Side-chain requirements for a minibinder against a tRNA-binding domain

A protein surface that mixes hydrophobic side chains, charged groups and exposed backbone asks its partner to bury the first without stranding the others away from water. The tRNA-binding domain of the phenylalanine–tRNA ligase beta subunit from Chlorobium luteolum poses this problem to an 81-residue minibinder. All structures and changes in binding described here come from computation, not from experiment.

Target sequence: PLPDLRVVVGRVQSVALHPDADRLRICMVDTGLEEPLQIVCGAPNVAEGMLVPVATEGSRLTMQDGTSFVIKPSKIRGQRSFGMICAADELGLSADHSGVMELDSSYAVGEPFA

Starting binder: MNLKDLVKYLGLDKDVAEKLLKRYKKIKKKASKKLIKELEKEFEKVRKRYDKDKESLGWTALFATQNMIDTILEEFEKEVQ

Modelled complex:
């Protein structure tokens, strides 16, 4: 079946730390588009070079408790985020939300993530 | 929980909070007491979920929470139109 069409595989190209906001990470993520997306992330495990599931604008995510929401660009402590790097529980795959999902090298940037 | 208390609890950027509160005020002008109660129940669910997630996901949990609030407001805006 078709997954949420706007959840795609991305590669974290860079991670910058905000000087004033503890643990706020400003990630530039290649999702196969002409330009990378800026995504704000607070997960402890996010790192340059990682392959991750990215919920892009318009994605509807449904959590295991049935809560759903639509991804829209938003501002966090002055930084715009154009999507969300997902943990497994945010994708409904498990209850694990200890960090973002790391995908192995068999995934290609820009491909739909199921 | 009313949205004013929720946005304060989350510490949202001022301009983000103001936009959300403006939408909430418009809904409350049109909504029945029953519908307002349902809306505030949804906000309480969102706060509880944020409390669960904030330790492990931090700012990612806040981003998700802001979008959950936006989605809830959009749904209730449709209810009063």
């Amino acid at each position: 079946p078709l997954p949420d069409l706007r959840v795609v595989v991305g590669r974290v190209q860079s991670v910058a730390l905000h000087p004033d906001a503890d643990r706020l990470r400003i990630c530039m993520v290649d999702t196969g588009l002409e330009e990378p997306l800026q995504i704000v992330c607070g997960a402890p495990n996010v790192a340059e070079g990682m392959l991750v599931p990215v919920a892009t604008e318009g994605s509807r995510l449904t959590m295991q408790d049935g809560t759903s929401f639509v991804i829209k660009p938003s501002k966090i402590r002055g930084q715009r985020s154009f999507g969300m790097i997902c943990a497994a529980d945010e994708l409904g795959l498990s209850a694990d939300h200890s960090g973002v999902m790391e995908l192995d090298s068999s995934y290609a940037v820009g491909e739909p993530f199921a | 929980m009313n949205l004013k208390d929720l946005v304060k609890y989350l510490g949202l950027d001022k301009d983000v909070a103001e936009k959300l509160l403006k939408r909430y005020k418009k809904i409350k002008k049109k909504a029945s007491k029953k519908l307002i109660k349902e809306l505030e129940k949804e906000f309480e669910k969102v706060r509880k979920r944020y409390d669960k997630d904030k330790e492990s996901l931090g700012w990612t949990a806040l981003f998700a929470t802001q979008n959950m609030i936006d989605t809830i407001l959009e749904e209730f805006e449709k209810e009063v139109q």

Each mutant is made from, and compared with, the best design so far, called the baseline. Substitutions are always in the binder.

1. V16T replaces a helix 2 valine that only grazes target K75. Predicted binding is essentially unchanged, and the starting design remains the baseline. Threonine makes the same marginal contact, which may explain the tolerance.

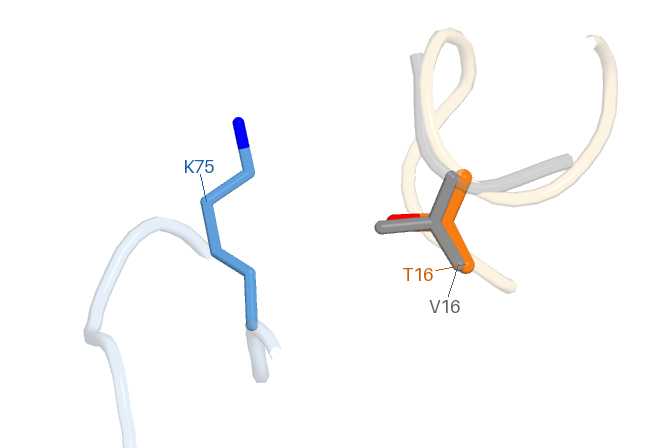
V16T beside target K75, with the old side chain gray, the new one orange and target residues blue. In every panel, a dashed line is a polar contact in that particular model; the description keeps to bonds found in a majority of the models.

2. E55Y changes a helix 3 glutamate that brushes target R23, and L57T a loop leucine resting on target A87, H97 and G99. The pair has little effect on predicted binding and is not kept. Tyrosine finds no lasting partner and threonine retains only H97, so the leucine's wider packing appears dispensable.

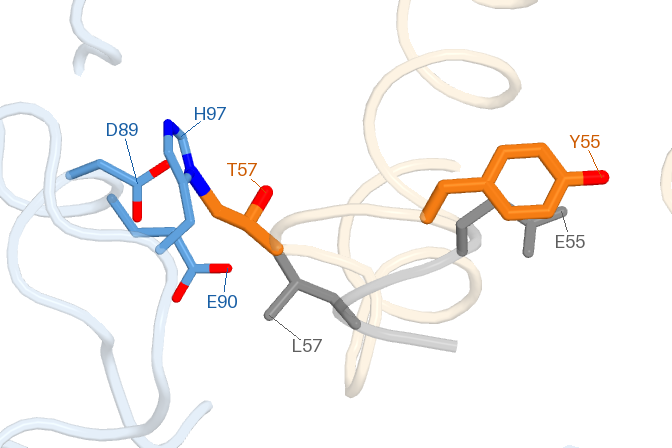
L57T and E55Y near target D89, E90 and H97, with the old binder superposed on the new pose.

3. F63M alters a helix 4 phenylalanine nestled among target I71, S74, I76, S81, G83 and M84. Predicted binding is weaker. Methionine reaches only I76, G83 and M84, suggesting that a flexible chain fills this pocket less well than a flat ring.

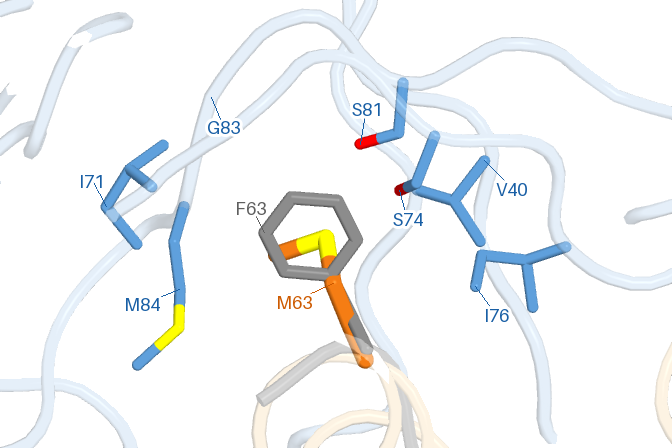
F63M among target I71, S74, I76, S81, G83 and M84.

4. T60N changes a loop threonine that hydrogen-bonds to the backbone of target G42 and touches M84; N67D changes a helix 4 asparagine that lies on target F69 and bonds to the K72 backbone. Together they are predicted to impair binding. Both backbone bonds disappear, with the new asparagine bonding to target E90 and the aspartate touching F69 and V70. Aspartate's inability to donate a hydrogen bond may matter, but neither substitution is isolated.

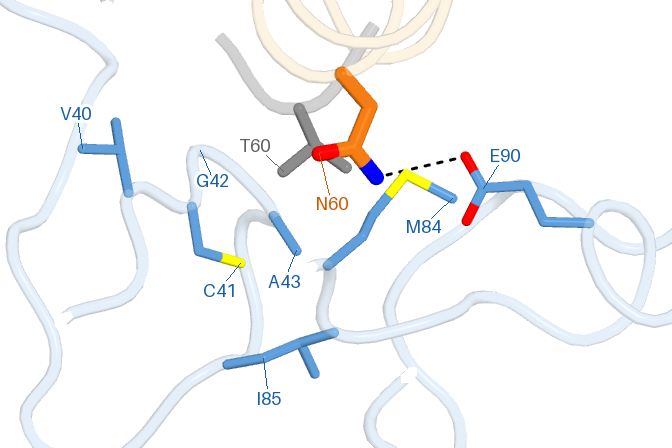
T60N with target G42, M84, I85 and E90.

5. D13K replaces a loop aspartate that contacts target K75 and R77 and bonds to the R77 and G78 backbone, while N67E replaces the asparagine at target F69 and K72. Predicted binding is much weaker, and no reliable arrangement of the complex emerges. Charge reversal beside a basic loop is a plausible cause, though the glutamate may contribute.

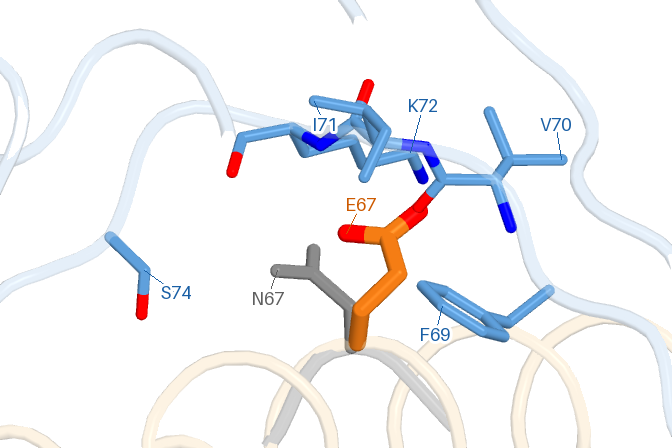
N67E, superposed on the baseline pose, near target F69, K72 and S74.

6. Q66D, N67Q and M68I alter consecutive helix 4 residues. Binder Q66 bonds to target S74 and the K75 backbone, binder N67 engages target F69 and K72, and binder M68 covers target T67 and F69. The combination is predicted to impair binding. The binder shifts, with glutamine keeping the K72 bond and isoleucine the methionine's partners, while aspartate merely skims S74. The hydrogen bonds lost at position 66 are one possible cause.

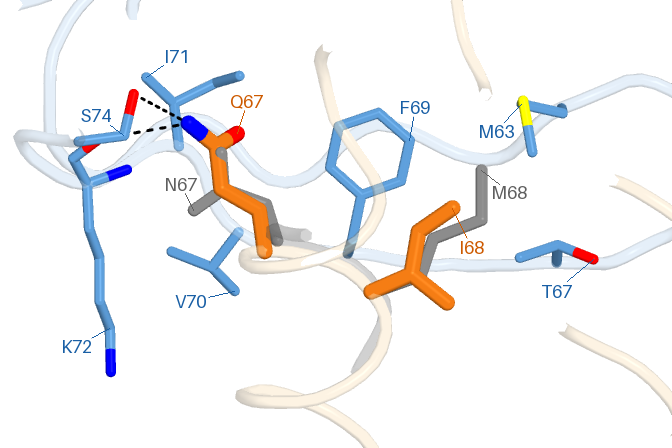
N67Q and M68I with target T67, F69, I71 and K72.

7. D13S changes the aspartate at the target's R77–G78 backbone, and F63L the ring in the pocket beside target M84. Predicted binding is far weaker. The binder cannot be placed with confidence, so contacts cannot apportion the loss between the missing charge and the missing ring.

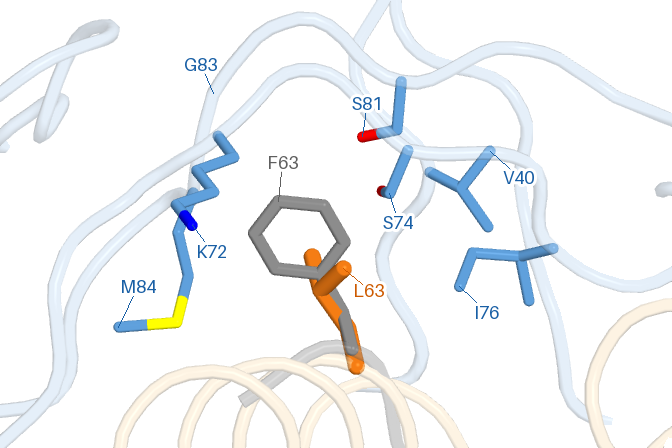
F63L with target S74, I76, S81, G83 and M84.

8. D13Q replaces the same aspartate, V16K the valine near target K75, and T71Y a helix 4 threonine that touches target F69 and bonds to the V70 backbone. This mutant is predicted to impair binding severely, and its position is uncertain. A more positive surface facing the basic loop, or the tyrosine's bulk, could be responsible.

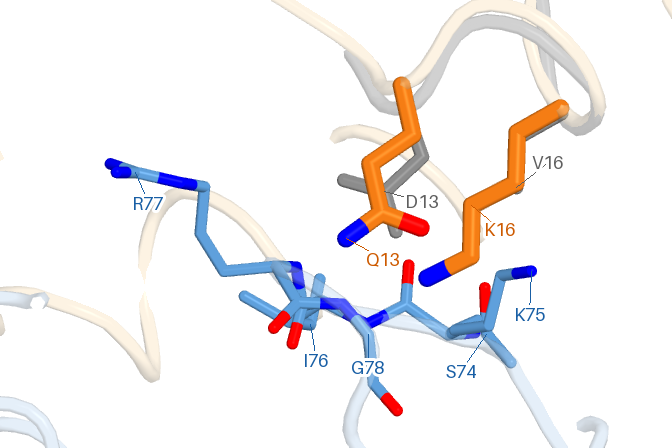
D13Q and V16K, superposed on the baseline pose, beside target K75, R77 and G78.

9. F63W enlarges the ring lying between target I71, I76 and M84. Much weaker predicted binding follows, with no dependable model of the complex. The indole is probably too large or the wrong shape for the pocket, so aromatic character alone seems insufficient.

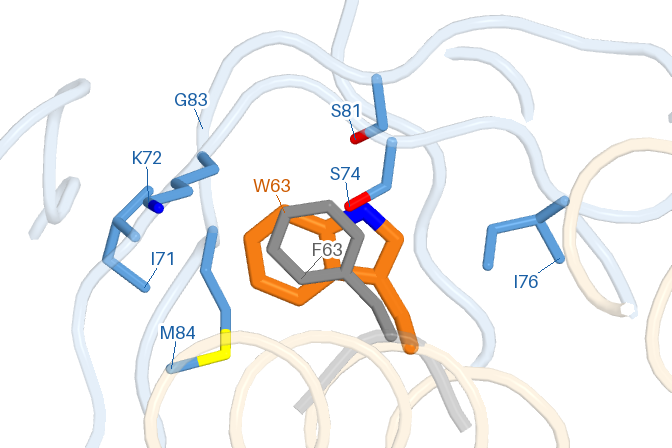
F63W among target I71, S74, I76, S81 and M84.

10. D15G removes a helix 2 side chain that forms a salt bridge with target K75. Predicted binding stays about the same, and the baseline stands. The bridge is lost, as is the contact of binder D13 with K75; such an ion pair may gain little over solvation by water.

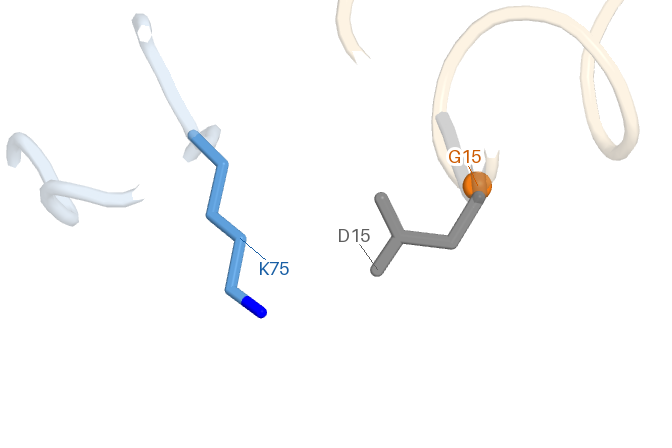
D15G beside target K75.

11. D13G removes the aspartate at target R77 and G78. In helix 4, L62H replaces a leucine touching target I76, and E74P a glutamate paired with target K72. Predicted binding is far weaker, and no trustworthy pose results. Lost hydrogen bonds, added polarity against isoleucine and a helix-breaking proline could each contribute.

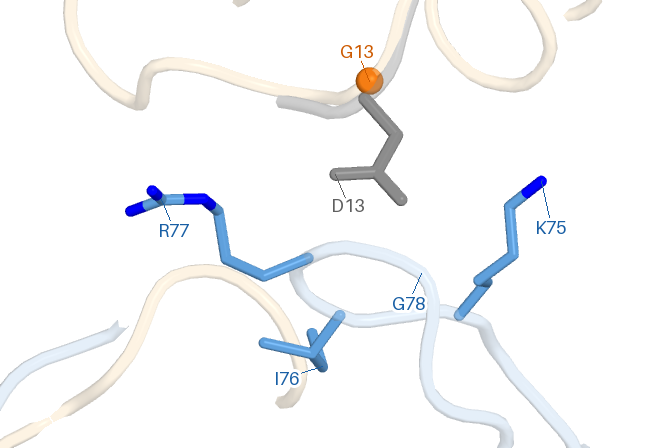
D13G, superposed on the baseline pose, near target K75, I76, R77 and G78.

12. L57P changes the leucine on target A87, H97 and G99, T60N the threonine at target G42 and M84, and D70N a helix 4 aspartate paired with target K72. They are predicted to improve binding, and all three enter the baseline. Binder N60 touches target M84 and bonds to E90 and the I85 backbone, while proline only grazes H97 and binder N70 meets K72 without a salt bridge. The I85 bond, absent when T60N accompanies N67D, hints that proline helps seat the asparagine, but credit belongs to the set.

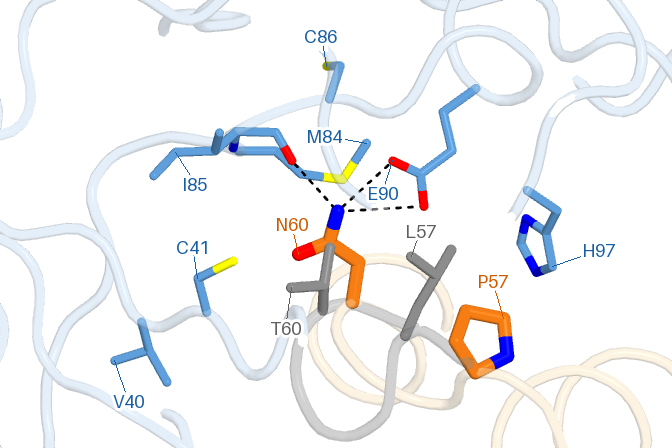
T60N and L57P with target M84, I85, E90 and H97.

13. A64S adds a hydroxyl to a helix 4 alanine touching target F69. There is no clear change in predicted binding, and alanine is retained. Serine keeps the F69 contact and binder P57 gains one with target P44, but the hydroxyl apparently adds little.

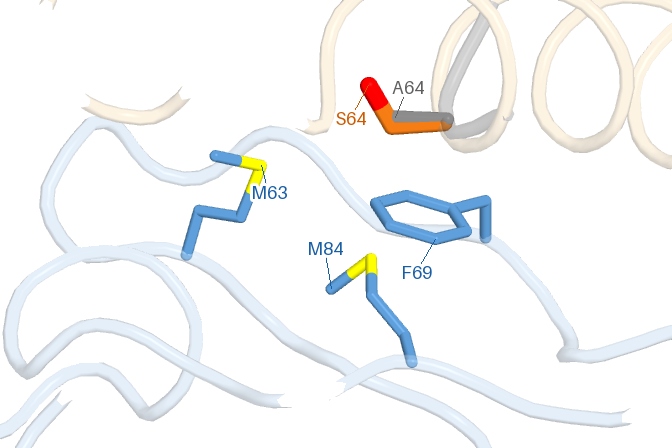
A64S near target M63, F69 and M84.

14. W59F replaces a loop tryptophan that starts near target R23, L24 and I76 but in the current baseline lies against G42, A43, P44, A87, E90, H97 and G99. Predicted binding is stronger, making this the new baseline. Phenylalanine preserves a backbone-to-backbone bond with target G42 and exchanges the E90 contact for V100. The smaller, wholly nonpolar ring probably suits this recess better.

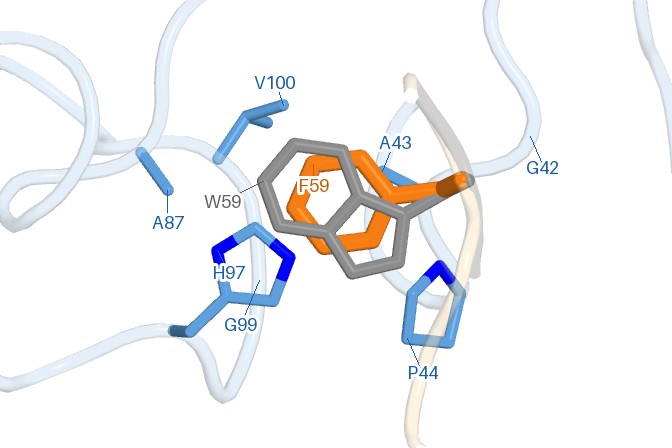
W59F among target G42, P44, A87, H97, G99 and V100.

15. L10M alters a helix 1 leucine whose backbone bonds to target R77, and F63N the ring beside target I71 and M84. The pair is predicted to impair binding. Methionine keeps the backbone bond, while asparagine touches target I76 and M84 and bonds to S81 and the G83 backbone. These bonds seem not to repay the lost hydrophobic packing, although L10M is not tested alone.

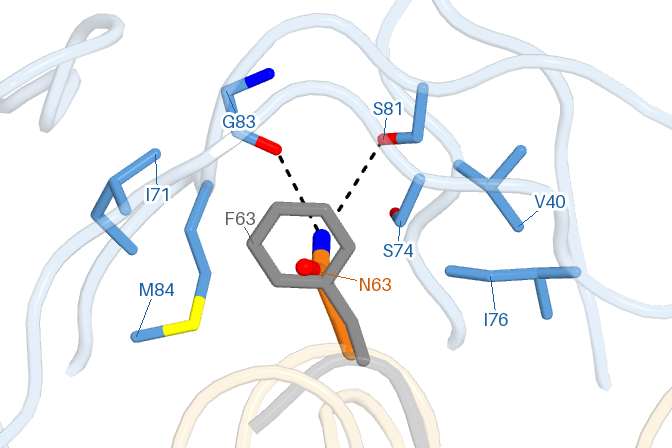
F63N with target I71, I76, S81, G83 and M84.

16. D13S, now on its own, shortens the aspartate that engages target K75, R77 and G78. Predicted binding is weaker. Serine holds no stable contact, and nearby binder L10 and V16 also lose interactions. The carboxylate likely anchors this region, in keeping with the losses in every combination that replaces it.

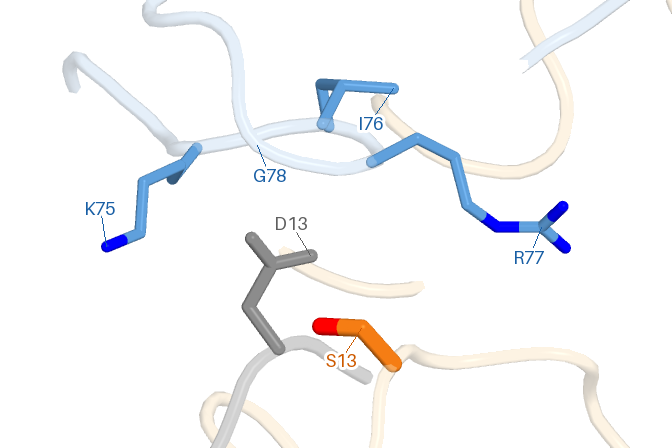
D13S beside target K75, I76, R77 and G78.

17. F59S removes the ring lying by target P44 and V100, N60Y replaces the asparagine bonded to target I85 and E90, and N67F the one now bonded to target K72 and S74. The result is much weaker predicted binding. Serine scarcely reaches the target, tyrosine occupies part of the vacated recess, and phenylalanine packs without hydrogen bonds. Added aromatic bulk apparently cannot replace the original fit and polar contacts.

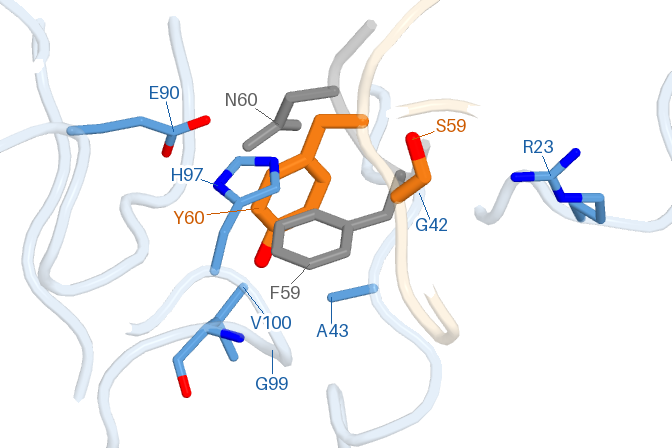
N60Y and F59S with target R23, G42, E90, H97 and V100.

18. L12F changes a loop leucine at the edge of target R77, and A64I the alanine on target F69. The substitutions are predicted to improve binding, and both are kept. Phenylalanine remains peripheral, whereas isoleucine spans target M63, F69, M84 and E90, and binder K52 gains a salt bridge with target D65. Fuller coverage of the hydrophobic patch is the likeliest reason, though the two effects are not separated.

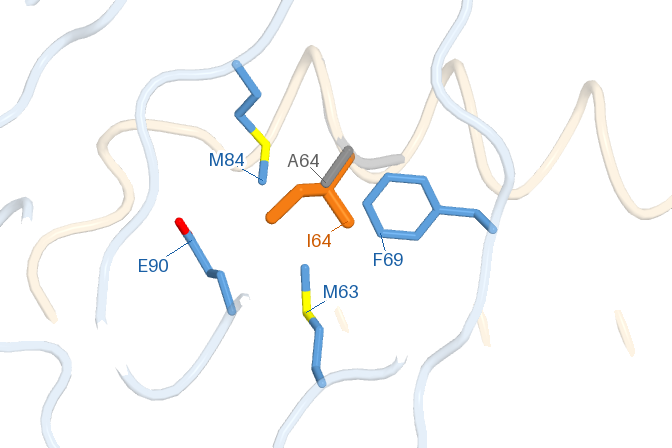
A64I with target M63, F69, M84 and E90.

The best design is mutant 18, which carries L12F, L57P, W59F, T60N, A64I and D70N. Its interface is modelled with confidence, and its predicted binding is far stronger than that of the starting binder.

Final binder: MNLKDLVKYLGFDKDVAEKLLKRYKKIKKKASKKLIKELEKEFEKVRKRYDKDKESPGFNALFITQNMINTILEEFEKEVQ

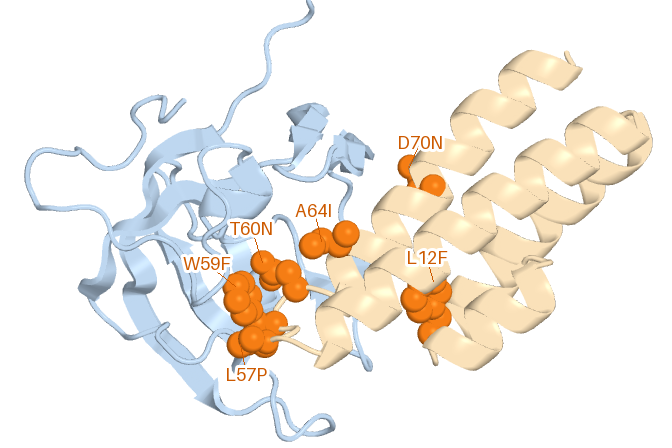
The final complex, with the target pale blue, the binder pale orange and side chains that differ from the start as orange spheres.

Against this target, the predictions favor closely fitted hydrophobic groups flanked by polar side chains that reach the target's backbone. Binder position 63 prefers phenylalanine in the pocket formed by target I71, S74, S81, G83 and M84, and position 59 prefers it to tryptophan beside target P44 and V100. Aspartate at binder position 13 suits the basic loop around target R77. On evidence from combined substitutions only, the predictions also favor asparagine at binder positions 60 and 67, glutamine at 66, and a larger aliphatic side chain such as isoleucine at 64.

Binder positions 15, 16, 55 and 57 each tolerate a substitution, and the salt bridge from position 15 appears optional. The changes to avoid, by these predictions, are resizing the ring at position 63 or making that site polar, removing the carboxylate at 13, and, less certainly, exchanging the hydrogen-bonding amides for acidic or bulky aromatic side chains.